The target was ADAMTS-like protein 1.

Target sequence: MEPCLASDGYKQIMPYDLYHPLPRWESSPWTACSTSCGGGIQSRSVSCVEEDMQGTVTATEEWKCLYSPKTAILQPCNTFDCPTWLAQEWSPCTVTCGQGLRYRVVLCIDHRGLHAGGCNPTTKPHIKEECLVTVPCYKSIDTLPVEAKPVWHKQAIELEEEISVTEEPTLLNPGGTPAHWGRLQG

Starting minibinder sequence: NNSSDESDRDNWIAFNMLFPLVLEALERRDFKSIGVYLGSMRDHAKAVKPRLRAIMEREIAMLERLVAAQ

Co-folded model of the target and the binder:
């Protein structure tokens, strides 16, 4: 066996009808990643193949391809962090005395800091909790001046009335704080 | 979900807490935060009964037009 035939067996040395390309590694497509985030693995099969004079590709013995490194059969995928919940600070208590509720915004954020839909609903932080104002209630909250009531406490009351009576919704004014938020101060 | 009135109330409250955050972020020209807040507002709209959802979707559309006008 001459070095030219064994070592250089590529198109430039032989006419096509005498051409025998060297065996080569051939890989299947990668599988789907095992995870959608947080680091997973994908796999593929790799085989040694050779091409005959008709261009037909068939599997052959691996030792024929050992002149080059076998291509990887595993790789990491989806190595970015999974989306997580971010809770913002609590609002003030809805009441000025006694026991009430407070609320917070809870966001689902991906590894880029963008809004995501993949957060685990079972780990979602609570959006409301009870709070106690240590001032005794000598009068109902409804007797306090409007200025003393939290803004979104009024929004919660207004929403309950709208849902219960099934009336037409109030439209927001474009370009600013919604007009119906101002009405909640009454 | 099966306590639909309470779920709707919670979603409505969260939605309305997000609304001014969009406006504040717009004043800062923080469009990344605007996207986060609007995305969360859309999620709250999906979680409510259709009548309330229609209200929320109209409000989101008005905010989106305001943001686009910048």
């Amino acid at each position: 066996m001459e070095p030219c035939l064994a070592s250089d067996g590529y198109k430039q040395i032989m006419p096509y009808d005498l051409y025998h390309p060297l065996p080569r590694w051939e890989s299947s497509p990668w599988t789907a990643c095992s995870t959608s985030c947080g680091g997973g693995i994908q796999s593929r099969s790799v085989s040694c193949v050779e091409e005959d004079m008709q261009g037909t590709v068939t599997a052959t013995e691996e030792w024929k391809c050992l002149y080059s490194p076998k291509t990887a059969i595993l790789q990491p995928c989806n190595t970015f962090d999974c989306p997580t919940w971010l809770a913002q600070e609590w609002s003030p208590c809805t009441v000025t005395c006694g026991q009430g509720l407070r609320y917070r915004v809870v966001l689902c954020i991906d590894h880029r800091g963008l809004h995501a839909g993949g957060c685990n609903p079972t780990t979602k932080p609570h959006i409301k909790e009870e709070c106690l104002v240590t001032v005794p209630c000598y009068k109902s909250i409804d007797t306090l001046p409007v200025e003393a009531k939290p803004v979104w406490h009024k929004q919660a009351i207004e929403l309950e009335e709208e849902i219960s009576v099934t009336e037409e919704p109030t439209l927001l004014n474009p370009g600013g704080t919604p007009a119906h938020w101002g009405r909640l101060q009454g | 979900n099966n306590s639909s009135d309470e779920s709707d109330r919670d979603n409505w409250i969260a939605f309305n807490m997000l609304f001014p955050l969009v406006l504040e972020a717009l004043e800062r020209r923080d469009f990344k935060s605007i996207g986060v807040y609007l995305g969360s507002m859309r999620d709250h709209a999906k979680a409510v009964k259709p009548r309330l959802r229609a209200i929320m979707e109209r409000e989101i559309a008005m905010l989106e037009r305001l943001v686009a006008a910048q």

All structures and binding effects described here were predicted by computation, not measured.

## Round 1: L66N

Leu66, in helix 3 of the binder, had no steady contact with the target. With L66N in place, the binder was predicted to outperform the starting design. Asn66 made no steady contact either, and although the binder shifted on the target, the contacts did not explain the gain. This variant became the template, the best design so far and the basis for further substitutions.

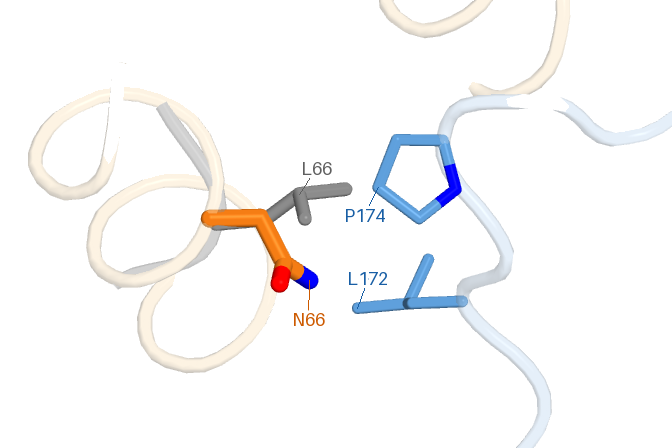
L66N near target Leu172 and Pro174, with the old side chain gray, the new one orange and target residues blue. These views use one predicted model apiece and draw its polar contacts as dashes; only those that persist from model to model count as bonds in the text.

## Round 2: R58K

Binder Arg58, in helix 3, formed a salt bridge with target Glu168. After R58K, predicted affinity was about level with that of the template, which was retained. Lys58 kept the positive charge but lost the bridge as the pose shifted, suggesting that this pairing contributed little.

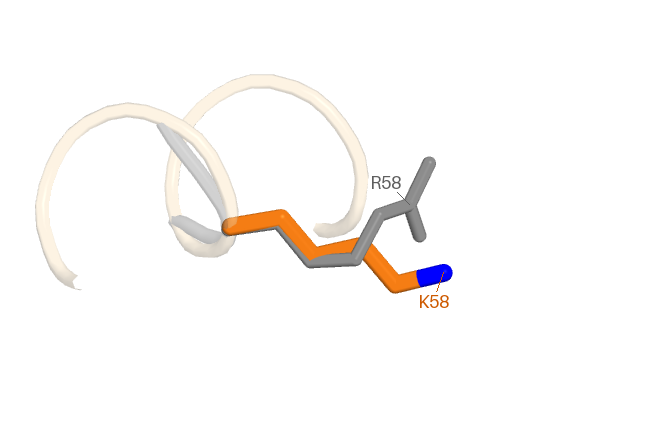
R58K, with no target residue close enough to draw.

## Round 3: I13V and F19Y

In binder helix 1, Ile13 rested against target Tyr103, and Phe19 against target Leu172. Swapping in I13V and F19Y gave a stronger predicted binder, which became the template.

The smaller Val13 still reached target Tyr103, whereas Tyr19 had no steady partner. In the shifted pose, binder Glu6 traded its salt bridge with target Lys128 for one with Lys124 and also met target Ile127. This round alone could not assign the gain to either substitution.

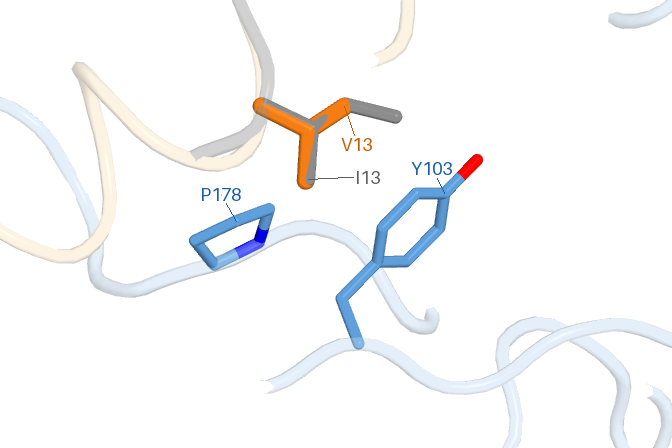
I13V beside target Tyr103 and Pro178.

## Round 4: N2D and L18A

Binder Asn2 lay in a loop without lasting target contact, while Leu18 in helix 1 packed against target Val105. The prediction for N2D with L18A was a loss of binding, and both were discarded.

The pose shifted, with Asp2 still unengaged and Ala18 only grazing target Val105. Trimming leucine to a methyl group probably cost useful hydrophobic packing, although an effect of the added charge could not be excluded.

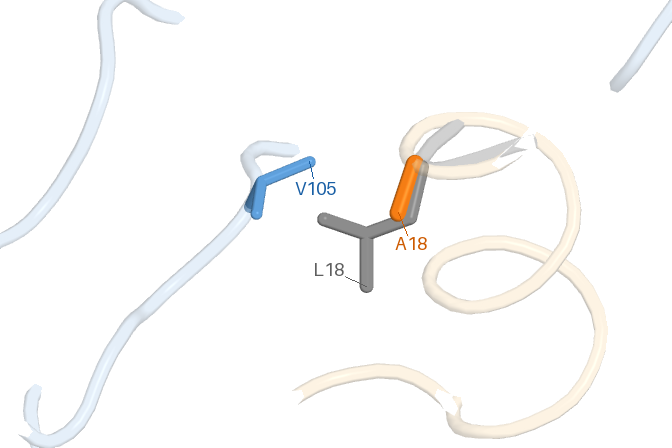
L18A beside target Val105.

## Round 5: Y37R

Tyr37, in binder helix 2, lay against target Leu107. Y37R greatly weakened predicted binding and was rejected. The variant could not be placed reliably on the target, so its contacts were unknown. A flexible, charged arginine was probably a poor replacement for an aromatic ring beside a nonpolar leucine.

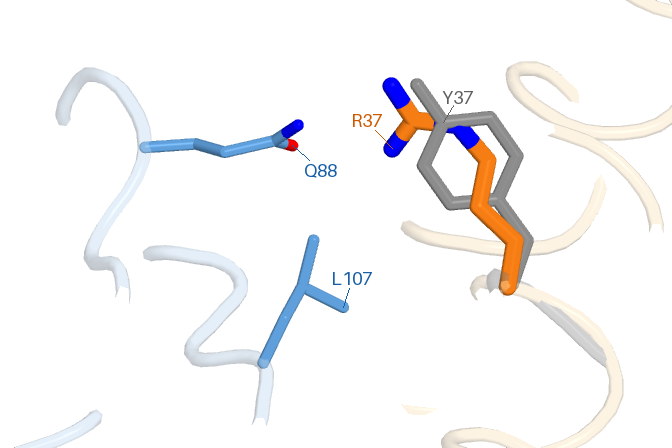
Y37R overlaid on the template's pose, with target Gln88 and Leu107.

## Round 6: L18W and R51N

Binder Leu18 contacted target Val105, and Arg51 in helix 3 formed a salt bridge with target Glu167. Here L18W and R51N sharply lowered predicted binding, so the template stood. No dependable bound arrangement emerged. The bulky indole may have crowded the surface around target Val105, the lost charge may have mattered, or both.

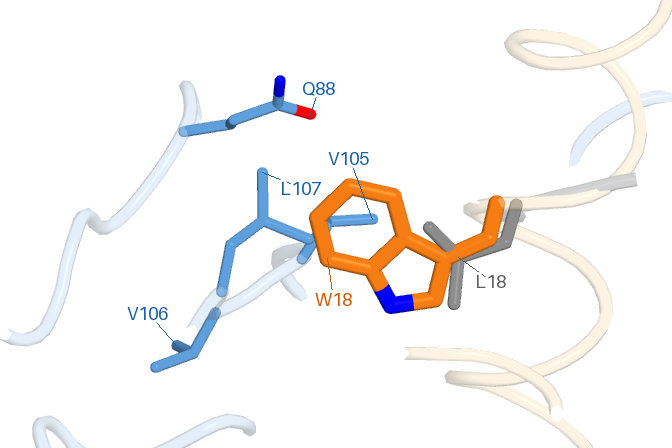
L18W overlaid on the template's pose, with target Gln88, Val105, Val106 and Leu107.

## Round 7: G39T and K49H

The backbone of binder Gly39, in helix 2, hydrogen-bonded to target His115, while binder Lys49, in a loop, had no steady target partner. With G39T and K49H in place, the binder was predicted to fall far short of the template, and neither was kept.

Its position on the target was uncertain. Glycine allows a close backbone approach that a branched threonine could plausibly obstruct, but G39T was not tested alone.

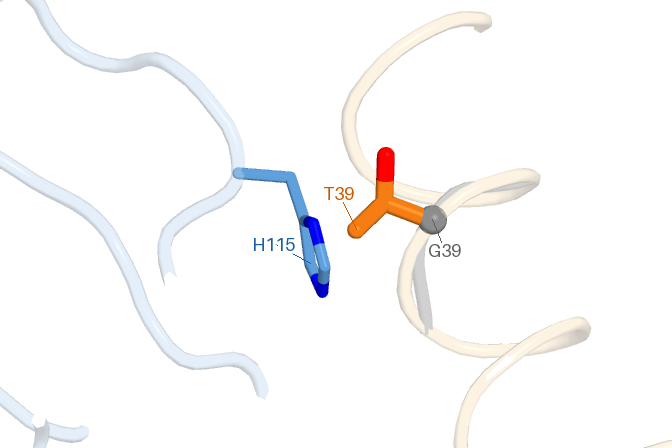
G39T overlaid on the template's pose, with target His115.

## Round 8: D10L and L18M

In binder helix 1, Asp10 hydrogen-bonded to target Tyr103 and lay against target Lys128, forming a salt bridge, while Leu18 touched target Val105. After D10L and L18M, the binder showed a large loss in predicted affinity, and the pair was dropped.

No trustworthy pose was obtained. Leucine could supply neither of aspartate's polar interactions, a likely cause of the loss, though the more flexible methionine may also have packed less well.

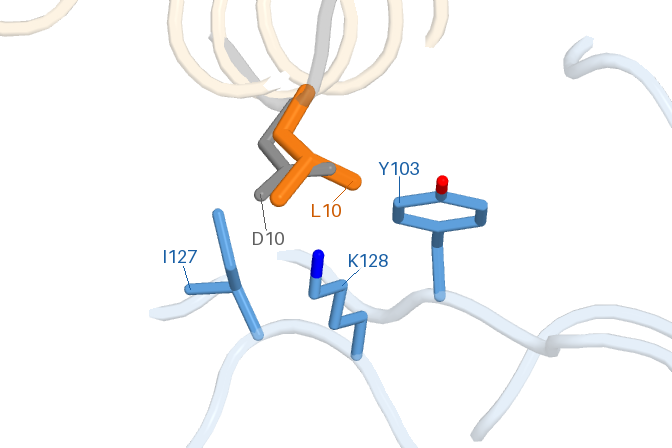
D10L overlaid on the template's pose, with target Tyr103, Ile127 and Lys128.

## Round 9: Y37W

Binder Tyr37, the helix 2 partner of target Leu107, was replaced again. Swapping in Y37W left a far weaker predicted binder, which was set aside. Its contacts could not be assigned with confidence. Since arginine had also fared badly, the site appeared to depend on tyrosine's size and shape, with aromatic character alone being insufficient.

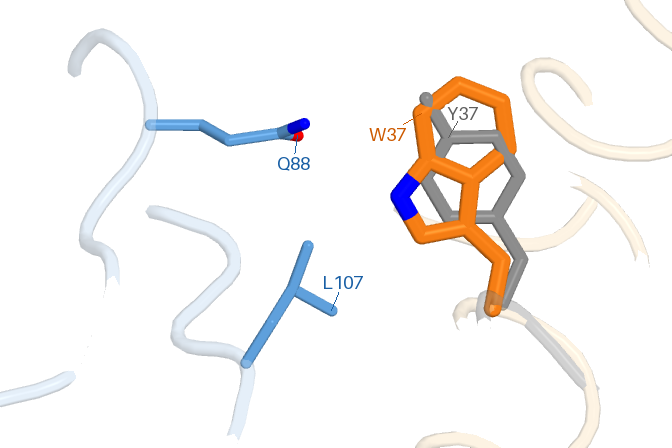
Y37W overlaid on the template's pose, with target Gln88 and Leu107.

## Round 10: A14V and L21Q

In binder helix 1, Ala14 made no steady target contact, and Leu21 only brushed target Gln88 and Val105. The computed result for A14V with L21Q was a gain in binding, and this variant became the template.

Val14 packed against target Val105 and Ile127, and Gln21 hydrogen-bonded to target Gln88. Valine apparently filled a nonpolar gap, while glutamine gave a polar neighbor a suitable partner; their separate contributions were unknown. The gain came despite a shift in which binder Glu6 lost its contacts with target Lys124 and Ile127.

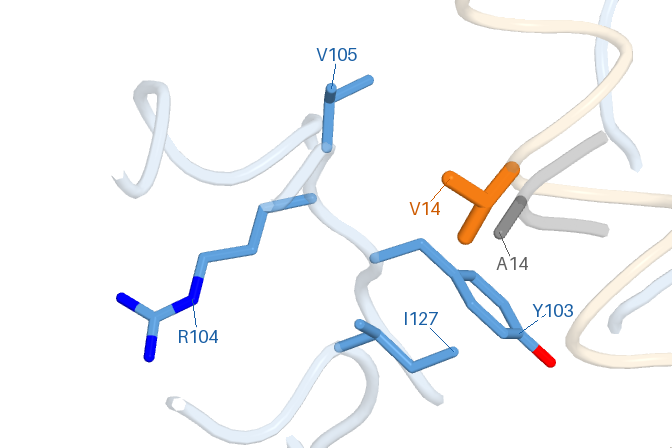
A14V among target Tyr103, Arg104, Val105 and Ile127.

## Round 11: G35L

Binder Gly35, in helix 2, made only glancing contact with target His115. G35L had little effect on predicted binding and was not adopted. Leu35 likewise scarcely reached that histidine. In the shifted pose, binder Asn1 gained packing and a backbone hydrogen bond with target His126, and binder Glu6 regained its bridge to target Lys124. These contacts near the binder's amino terminus seemed to bring little net benefit.

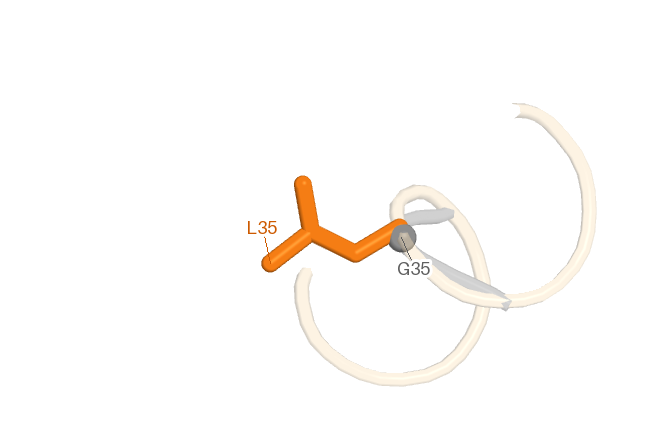
G35L, with no target residue near enough to show.

## Round 12: N16K

Asn16, in binder helix 1, had no persistent target contact. Here N16K kept predicted binding roughly steady, leaving the template unchanged. The pose moved, but Lys16 also found no partner, which probably explained why the added charge mattered little.

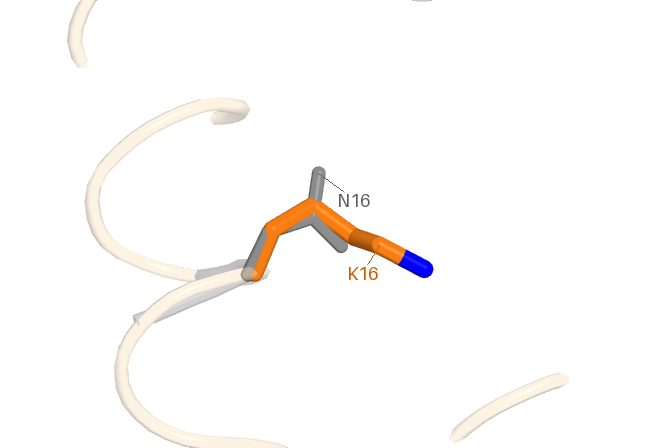
N16K, with no target residue within drawing range.

## Round 13: Y19F

Binder Tyr19, in helix 1, lacked steady target contact, and Y19F restored the starting residue. With Y19F in place, the binder roughly matched the template in predicted binding, so tyrosine stayed.

Phe19 met target Leu171 and Leu184 in a shifted pose, without evident benefit. This reversal hinted that I13V had driven the gain in round 3, although the template had since changed.

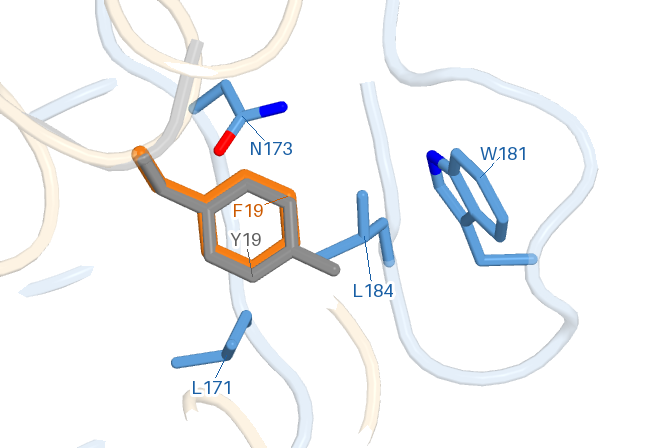
Y19F near target Leu171, Asn173, Trp181 and Leu184.

## Round 14: V36L

Binder Val36, in helix 2, nestled against target Leu107, Ile109 and Leu114. After V36L, predicted affinity was on a par with the template, and valine was retained. As the pose adjusted, Leu36 kept target Leu107 and Ile109 but exchanged Leu114 for His115. This hydrophobic patch seemed to accept either branched aliphatic side chain.

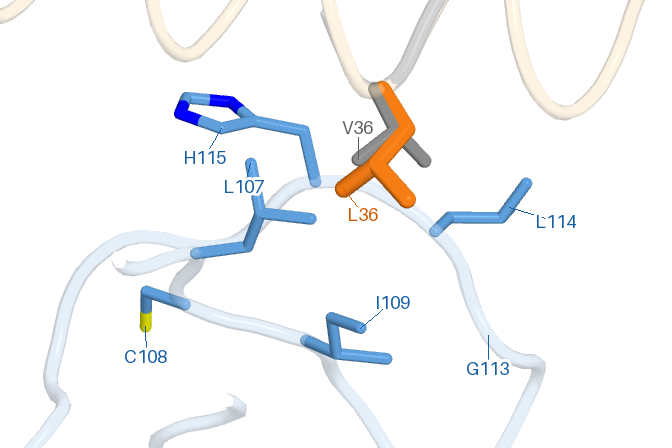
V36L among target Leu107, Ile109, Leu114 and His115.

## Round 15: D10M and W12S

In binder helix 1, Asp10 lay against target Tyr103 and Lys128 and formed a salt bridge with the latter, while Trp12 had no steady target contact. Swapping in D10M and W12S left a weaker predicted binder, and both were rejected.

In the shifted pose, Met10 touched target Ile127 instead, binder Val14 lost its contact with that residue, and Ser12 was unengaged. Both nonpolar replacements of Asp10 had now accompanied losses, suggesting that its salt bridge mattered, though neither was tested alone.

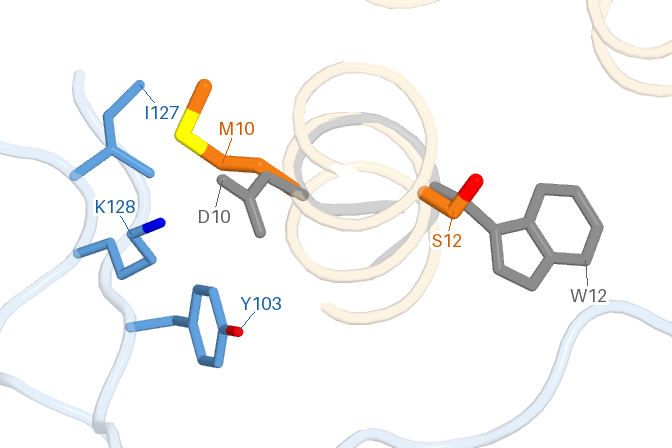
D10M and W12S, with target Tyr103, Ile127 and Lys128.

## The final design and the target's preferences

The best design was the template from round 10, carrying I13V, A14V, F19Y, L21Q and L66N. It was predicted to bind far better than the starting design, with a confidently modelled interface.

Final sequence: NNSSDESDRDNWVVFNMLYPQVLEALERRDFKSIGVYLGSMRDHAKAVKPRLRAIMEREIAMLERNVAAQ

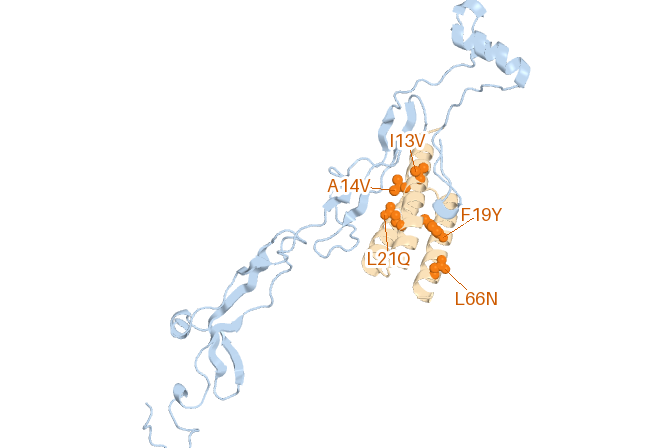
The final complex, with the target pale blue, the binder pale orange and the substituted side chains as orange spheres.

The predictions favored two binder helices laying nonpolar side chains against the target's strands, supported by polar contacts. In helix 1, Val13, Val14, Met17 and Leu18 together covered target Tyr103, Arg104, Val105 and Ile127. The preferred combination had compact valines at 13 and 14 and leucine at 18, flanked by an acidic Asp10 for target Lys128 and a hydrogen-bonding Gln21 for target Gln88.

In helix 2, the predictions favored valine or leucine at 36 against target Leu107 and Ile109, tyrosine at 37 against target Leu107, and glycine at 39 beside target His115. Binder Lys32 hydrogen-bonded to the backbone of target Arg112, and binder Asp43 to target His115, but like Met17 they were never varied.

The clearest substitutions to avoid were arginine and tryptophan at binder position 37. Removing the acid at 10, replacing leucine at 18 and enlarging glycine at 39 were also disfavored, although that evidence came only from paired substitutions. Single substitutions at 16, 19, 35 and 58 made little predicted difference, even where they added contacts.